The target is a phosphoesterase from Fibrobacterota.

Target sequence: MKIGIVSDTHRNIEYLRTVTDFLVNRQKIVALYHLGDDYDDVKELEELYLEIVQVPGIYDSRYKSGKLAAKALETILGLNILLVHSFEKDAVEDDIVRSDIILYGHTHHYEMRLEDGRLYMNPGHLKGPLEKNMPPTFGLLTIMDREVIATIYSMQFKPVQTLELLRSEGGLYKAT

Starting binder: QRRNGGLTLRRFASLLRFRVGDHMMPAFENAVEAVGVDIDDEDFDFDQLLAITARLMKYDEAVQRFLRAVAKTVAERRR

A model of the two together, with the target as the first chain:
Amino acid sequence: MKIGIVSDTHRNIEYLRTVTDFLVNRQKIVALYHLGDDYDDVKELEELYLEIVQVPGIYDSRYKSGKLAAKALETILGLNILLVHSFEKDAVEDDIVRSDIILYGHTHHYEMRLEDGRLYMNPGHLKGPLEKNMPPTFGLLTIMDREVIATIYSMQFKPVQTLELLRSEGGLYKAT
Amino acid sequence: QRRNGGLTLRRFASLLRFRVGDHMMPAFENAVEAVGVDIDDEDFDFDQLLAITARLMKYDEAVQRFLRAVAKTVAERRR
């Protein structure tokens, strides 16, 4: 089961659409996770009839008012996935401990790291050609019964980082 | 009759085939026939969409996720 991961699109509908078309048509994702900034950017994807799970950015008035939940919790093939925009502001310890995968954005810097059996993943930004010294990137999660493959892609649709992880009772780990 | 936010029955069939697979096409065709909708019917409405999806909800999780995503999107576009 494949999940597309995007964040920090900042009204760049051209990049969002280009990436989403690749994820849907070439990677065959079943859902797109959008990690905020801007929450409403996915409205341009309505004609795709795609499952979209999303969280607001911390400067969205609906985040500040509480009208939109600051986090989303998803389960895919028994893996618990936490979605937040700002890891520092929105990821509380209780949610972290219960999660196998934590997806976040905000920094515009892609990141994948494995700690204590838990995958931490930031797909980077889709704002423009260069933001905060980072080119645009996006993510893909491939979740299977015994393994998880997490990939960060460039706008040229080439992998720039890949983690191949095995699933165990103690969480996710690299095969060595 | 209510339109489905611009979703045609042909587009729905194309989405199901592409997102879930060809193996669902016989079940989809049977559901469409049972509801009594012509595949080219431009008056295909939301009640007919829900009736078709209800007949397909007995399949696996991938089918169910797809059907919920379509129904949610159509409901949102109708507002």

All structures and binding outcomes here are computed predictions, and none has been measured.

## Candidate 1: N4Y and V74I

The pairing of N4Y and V74I in the binder is worth a look, because it is predicted to impair binding severely relative to the starting design. N4 sits in the opening loop with no lasting target contact, while V74, on helix 4, just grazes the target's Y49.

The variant cannot be placed reliably on the target, so there are no new contacts to inspect. Isoleucine may crowd the space beside Y49, but the bulky tyrosine in the loop could equally be responsible. The starting design remains the current lead.

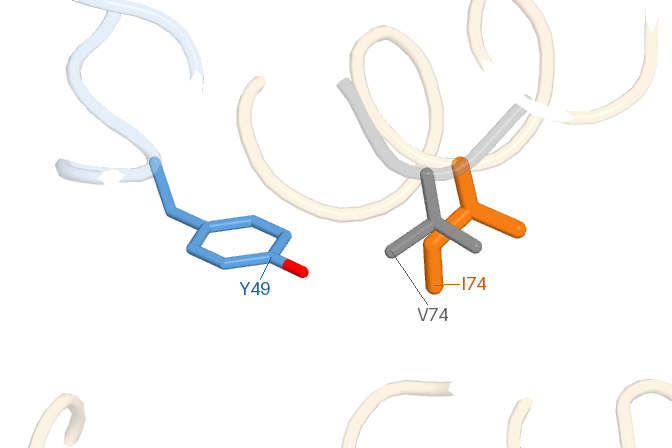
V74I beside the target's Y49, with the old side chain in gray, the new one in orange and the target residue in blue. Only one of the repeated predictions is pictured each time, with dashes for its possible hydrogen bonds; the text counts only contacts that most of the models share.

## Candidate 2: S14E and F18R

What S14E with F18R does to predicted binding, relative to the current lead, is essentially nothing. Both positions lie on helix 1, and position 14 has no persistent partner as either serine or glutamate. F18 rests against the target's N25, whereas R18 makes a backbone hydrogen bond to the target's K28.

Elsewhere, the binder's V70 loses its packing against the target's Y49, and the binder's E76 no longer sits near the like charge of the target's E46. These gains and losses may roughly cancel. Neither replacement is kept.

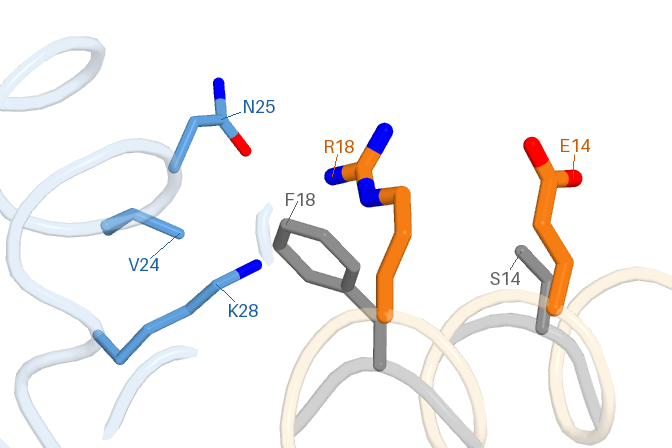
F18R and S14E, shown with the target's V24, N25 and K28.

## Candidate 3: F18R and V32L

Versus the current lead, F18R with V32L is predicted to bind about equally well. Position 18 again trades packing against the target's N25 for a backbone hydrogen bond to its K28. Position 32, on helix 2, stays out of the interface with either side chain.

The binder's R11 also gains a hydrogen bond to the target's backbone at E47, and the binder's A69 settles against the target's L50. These additions bring no clear benefit, and the lead is unchanged.

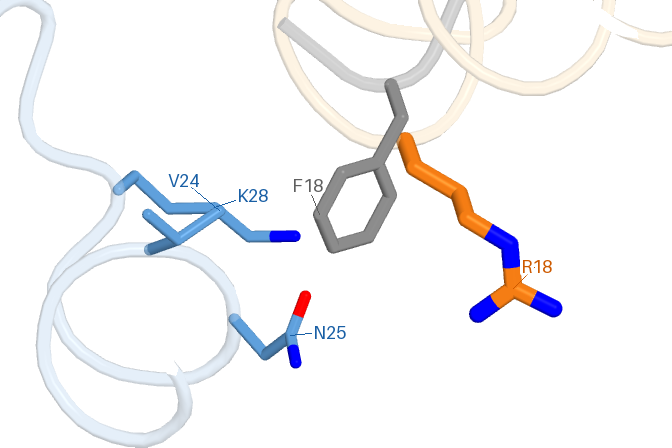
F18R with the target's V24, N25 and K28.

## Candidate 4: F18Y and R65E

The variant with F18Y and R65E probably binds less strongly than the current lead, going by the prediction. In the lead, R65 on helix 4 forms a salt bridge with the target's E51 and a hydrogen bond to the target's backbone at T75. Glutamate would put a negative charge opposite E51, turning attraction into repulsion.

F18Y merely adds a hydroxyl to the ring that meets the target's N25. The charge reversal therefore looks the likelier cause, though no dependable bound structure emerges to support that. Both replacements are dropped.

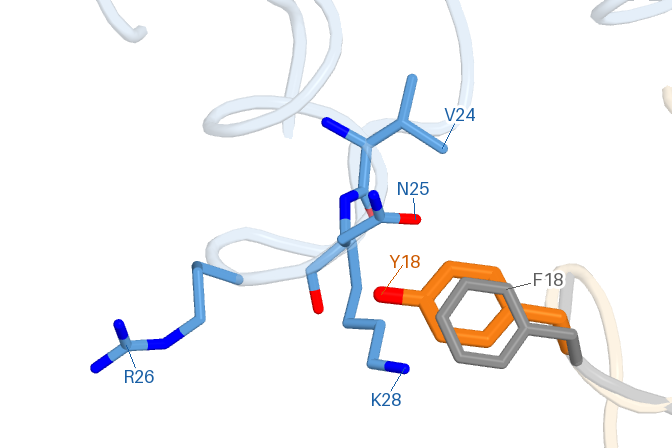
F18Y, with the variant laid onto the earlier design's pose beside the target's V24, N25, R26 and K28.

## Candidate 5: N4M and R65H

N4M with R65H deserves a look, because it impairs modelled binding compared with the current lead. The binder's N4 has no regular contact to lose, so suspicion falls on R65. Histidine is shorter than arginine and mostly uncharged at neutral pH, making it a poor substitute in the salt bridge to the target's E51.

That remains an inference, since the variant's position on the target is uncertain. The lead stands.

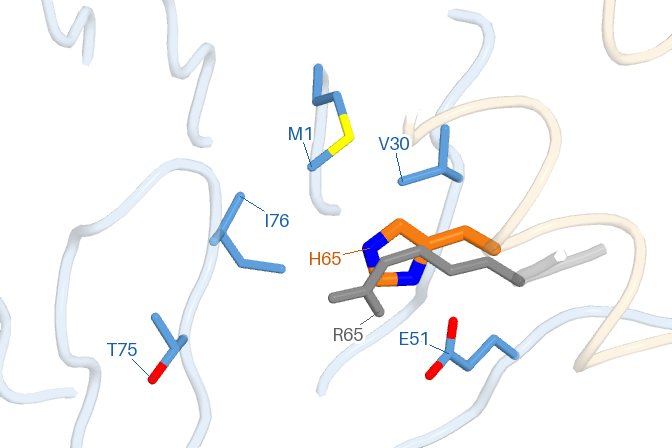
R65H among the target's M1, V30, E51, T75 and I76.

## Candidate 6: L7F and R77F

What L7F with R77F does to computed binding, relative to the current lead, is reduce it sharply. Both original residues engage the target's Y49: L7 lies against it from the opening loop, and R77 hydrogen-bonds to it from helix 4 while also resting on the target's E46.

Phenylalanine at 77 cannot supply that hydrogen bond, and a rigid ring at 7 may fit less well than leucine. No convincing binding mode is found, and either replacement could be to blame. Neither goes forward.

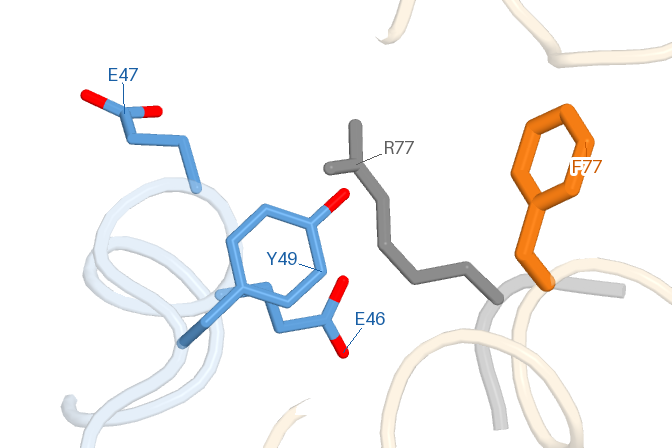
R77F beside the target's E46, E47 and Y49.

## Candidate 7: F18L and R65E

Versus the current lead, F18L with R65E is predicted to bind far worse. The complex is too uncertain to read, but glutamate again presumably disrupts the pairing with the target's E51, while leucine removes the ring that lay against the target's N25.

This candidate differs from candidate 4 only at position 18, so alongside E65, leucine appears less suitable than tyrosine. An aromatic ring cannot be the whole explanation, because arginine is tolerated there; reach may matter. The starting design is still the lead.

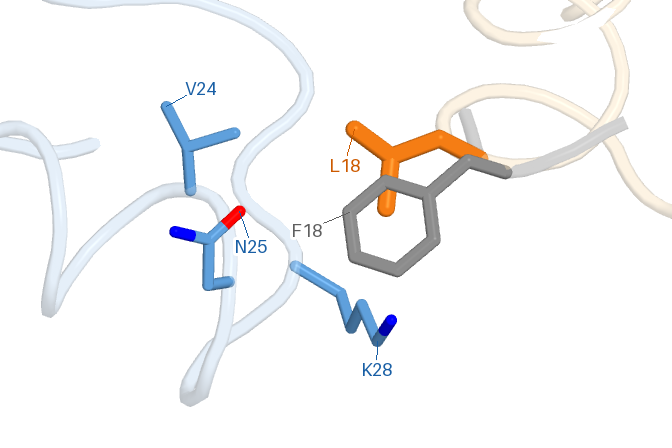
F18L, with the variant laid onto the earlier design's pose near the target's V24, N25 and K28.

## Candidate 8: V20H and R79Q

The variant with V20H and R79Q is expected to bind more strongly than the current lead. Neither position 20 on helix 1 nor position 79 at the chain's end holds a contact with the target, before or after.

The gains appear elsewhere. The binder's F18 adds a backbone hydrogen bond to the target's K28, its A69 meets the target's L50, and its R77 forms a salt bridge with the target's E46. The replacements may act indirectly by adjusting how nearby residues are presented, though their contributions cannot be separated. Both are carried forward in the new lead.

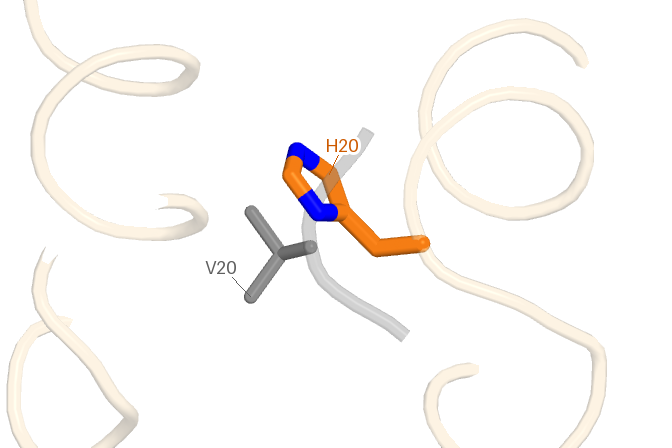
V20H, with no target residue close enough to be drawn.

## Candidate 9: R11Y and F18R

R11Y with F18R merits attention, because it improves predicted binding over the current lead. In that lead, R11 on helix 1 hydrogen-bonds to the target's backbone at E47. Tyrosine preserves this bond and also packs against the target's Y49, a combination that suits an aromatic ring with a polar tip.

R18 keeps the backbone hydrogen bond to the target's K28 but gives up the packing against its N25. Since F18R appears in two earlier neutral candidates, Y11 is the more plausible source of the gain, although it is never tested alone. This candidate becomes the lead, with both replacements.

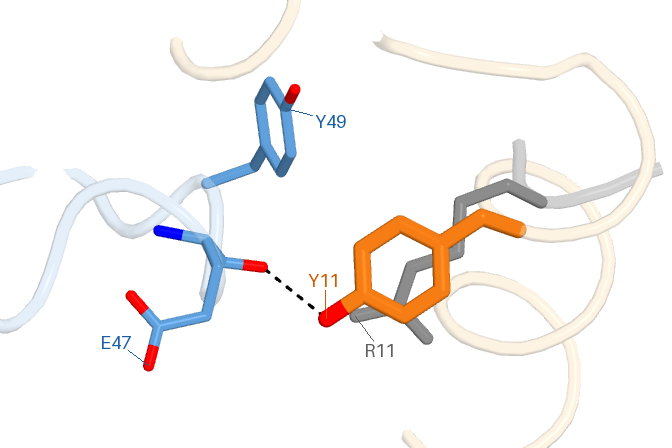
R11Y beside the target's E47 and Y49.

## Candidate 10: R19F and R65S

What R19F with R65S does to modelled binding, relative to the current lead, is weaken it greatly. R19, on helix 1, lies against the target's V24 and hydrogen-bonds to its backbone at L48 and Y49. In this lead, R65 rests on the target's M1 and V30 while pairing with its E51.

The variant adopts a different pose. F19 now sits against the target's Y110, M134, P135, T137, S154 and V160, and S65 has no stable partner. Phenylalanine cannot donate arginine's hydrogen bonds, and serine lacks its reach and charge, so the move probably reflects lost anchors at the original site. The pair is discarded.

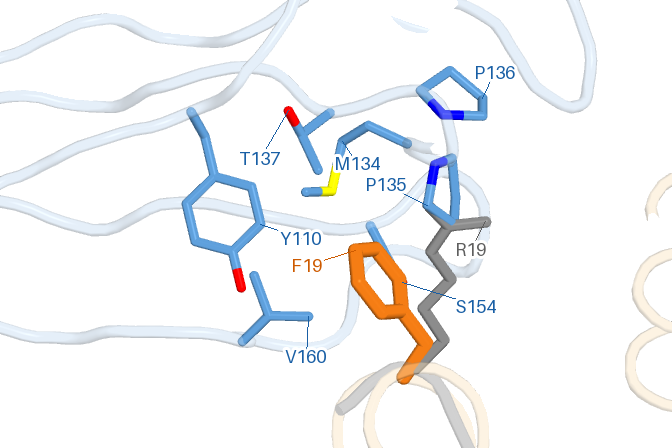
R19F, with the old binder laid onto the new pose beside the target's Y110, M134, P135, P136, T137, S154 and V160.

## Candidate 11: R18E and R65I

Versus the current lead, R18E with R65I is computed to bind far worse. Isoleucine offers a hydrophobic surface but cannot replace the salt bridge from R65 to the target's E51.

R18 bonds to the target's K28 through the backbone, which glutamate could in principle also do, so the effect of that charge reversal is less obvious. Without a trustworthy pose, the blame cannot be divided. The lead keeps both arginines.

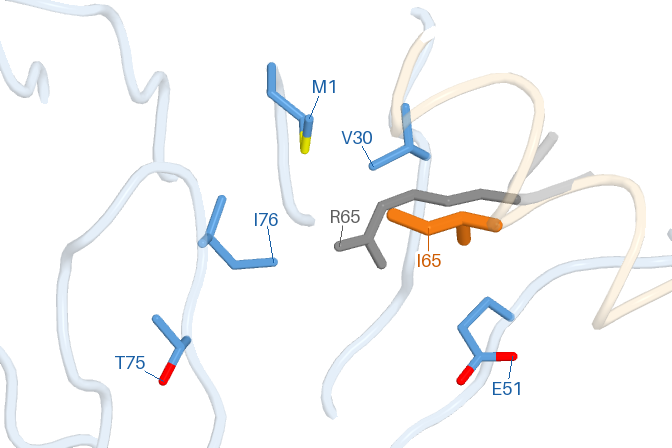
R65I with the target's M1, V30, E51, T75 and I76.

## Candidate 12: D22E and V32L

The variant with D22E and V32L probably binds more strongly than the current lead, according to the calculation. Both replacements add a carbon to a helix 2 side chain without changing its character, and neither position engages the target before or after.

The only contact change is that the binder's R65 stops packing against the target's M1, which does not explain the improvement. An effect on the binder's own fold is possible. Both replacements pass into the new lead.

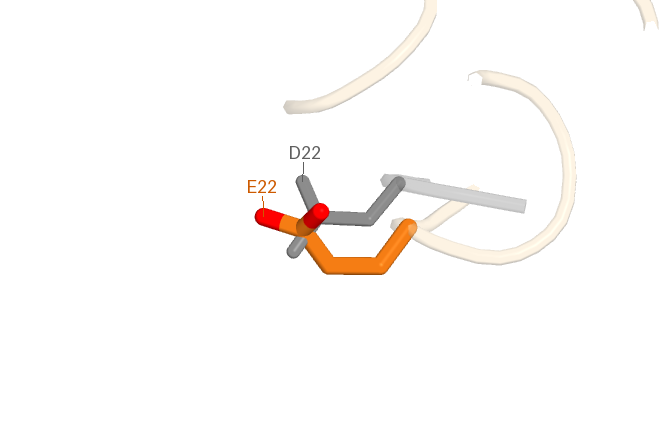
D22E, with no target residue near enough to be drawn.

## Candidate 13: G5I and F66L

G5I with F66L is worth examining, because it is predicted to impair binding heavily against the current lead. G5 in the opening loop and F66 on helix 4 each only brush the target's Y49, and the variant has no well-defined placement.

Such light contacts hardly account for the loss. Glycine may permit a loop shape that branched isoleucine resists, or the F66 ring may brace the binder around Y49. Neither replacement is retained.

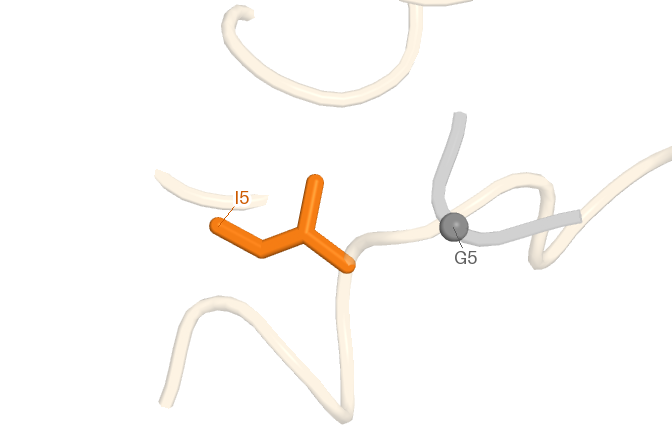
G5I, with the variant laid onto the earlier design's pose and no target residue close enough to be drawn.

## Candidate 14: F66I and T73N

What F66I with T73N does to expected binding, relative to the current lead, is cut it substantially. T73, on helix 4, sits directly against the target's Y49. Asparagine is more polar and lacks threonine's methyl group, so it may make a poorer surface for that ring.

F66I also removes the aromatic side chain at the edge of the same site. No reliable complex is available to distinguish these effects, and the lead stays as it is.

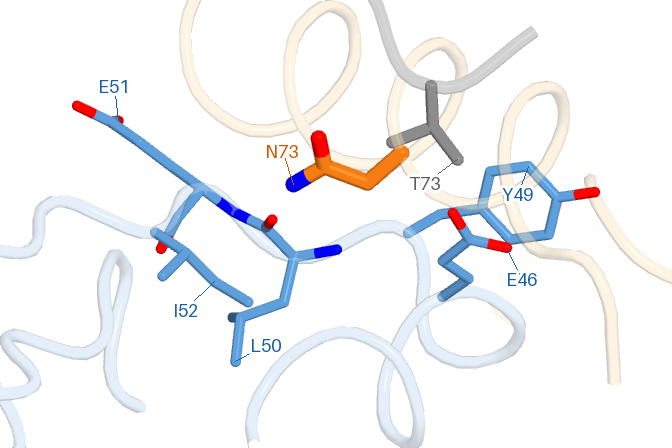
T73N, with the variant laid onto the earlier design's pose near the target's E46, Y49, L50, E51 and I52.

## Candidate 15: A62K and F66I

Versus the current lead, A62K with F66I binds far worse in the prediction. A62, on helix 4, makes only glancing contact with the target's V30, where a long, charged lysine may be hard to accommodate.

The variant finds no settled pose, like the other candidates that replace F66. That pattern suggests the phenylalanine matters more than its slight contact with the target's Y49 implies, although a second replacement always accompanies its loss. This pair is also set aside.

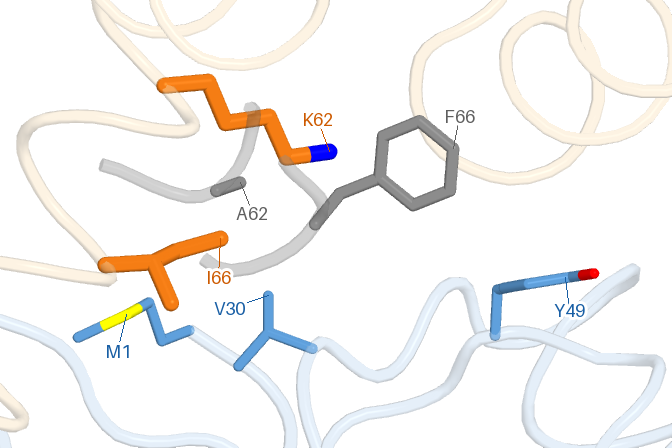
F66I and A62K, with the variant laid onto the earlier design's pose beside the target's M1, V30 and Y49.

## Candidate 16: R19N and R65M

The variant with R19N and R65M is expected to bind much less strongly than the current lead. Asparagine can donate hydrogen bonds, but is probably too short to reach the target's backbone at L48 and Y49 as R19 does.

Methionine might mimic the packing of R65 against the target's V30, yet it has no charge to offer the target's E51. With no credible bound arrangement, both explanations remain tentative. The lead is retained.

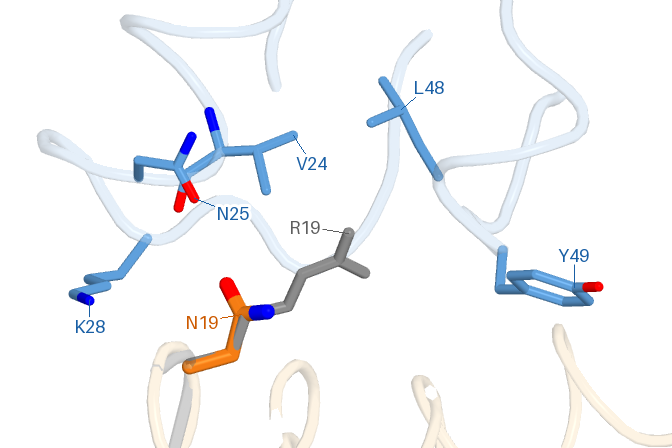
R19N, with the variant laid onto the earlier design's pose near the target's V24, N25, K28, L48 and Y49.

## The resulting design and what the target favors

The best design is candidate 12, which carries R11Y, F18R, V20H, D22E, V32L and R79Q. It is predicted to bind far better than the starting design, and its interface is modelled with confidence.

Final binder: QRRNGGLTLRYFASLLRRRHGEHMMPAFENALEAVGVDIDDEDFDFDQLLAITARLMKYDEAVQRFLRAVAKTVAERRQ

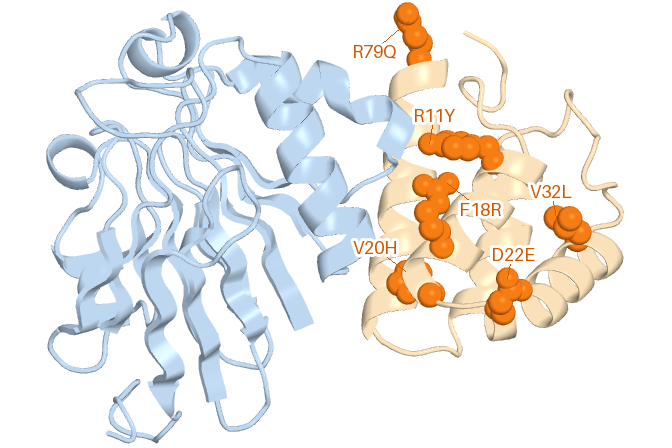
The whole final complex, with the target in pale blue, the binder in pale orange and the side chains that differ from the start as orange spheres.

The predictions favor a binder that surrounds the target's loop residue Y49 with close-fitting, largely nonpolar surfaces, supplied here by L7, Y11, L15, V70 and T73. Tyrosine suits position 11, where it also bonds to the target's backbone at E47, and the small A69 fits against the target's L50 and E51.

Around that patch, they favor long, positively charged hydrogen-bond donors. The binder's R19 reaches the target's backbone at L48 and Y49, its R65 pairs with the target's E51, and its R77 engages the target's E46 and Y49. The binder's E61 adds packing against the target's M1. Position 18 accepts phenylalanine or arginine, consistent with its bond to the target's K28 running through the backbone.

The predictions disfavor removing the arginines at 19, 65 or 77, replacing F66, or disturbing the close fit around Y49, though each warning rests on paired replacements. They also favor keeping H20 with Q79 and E22 with L32, pairs that improve computed binding without any lasting contact of their own with the target.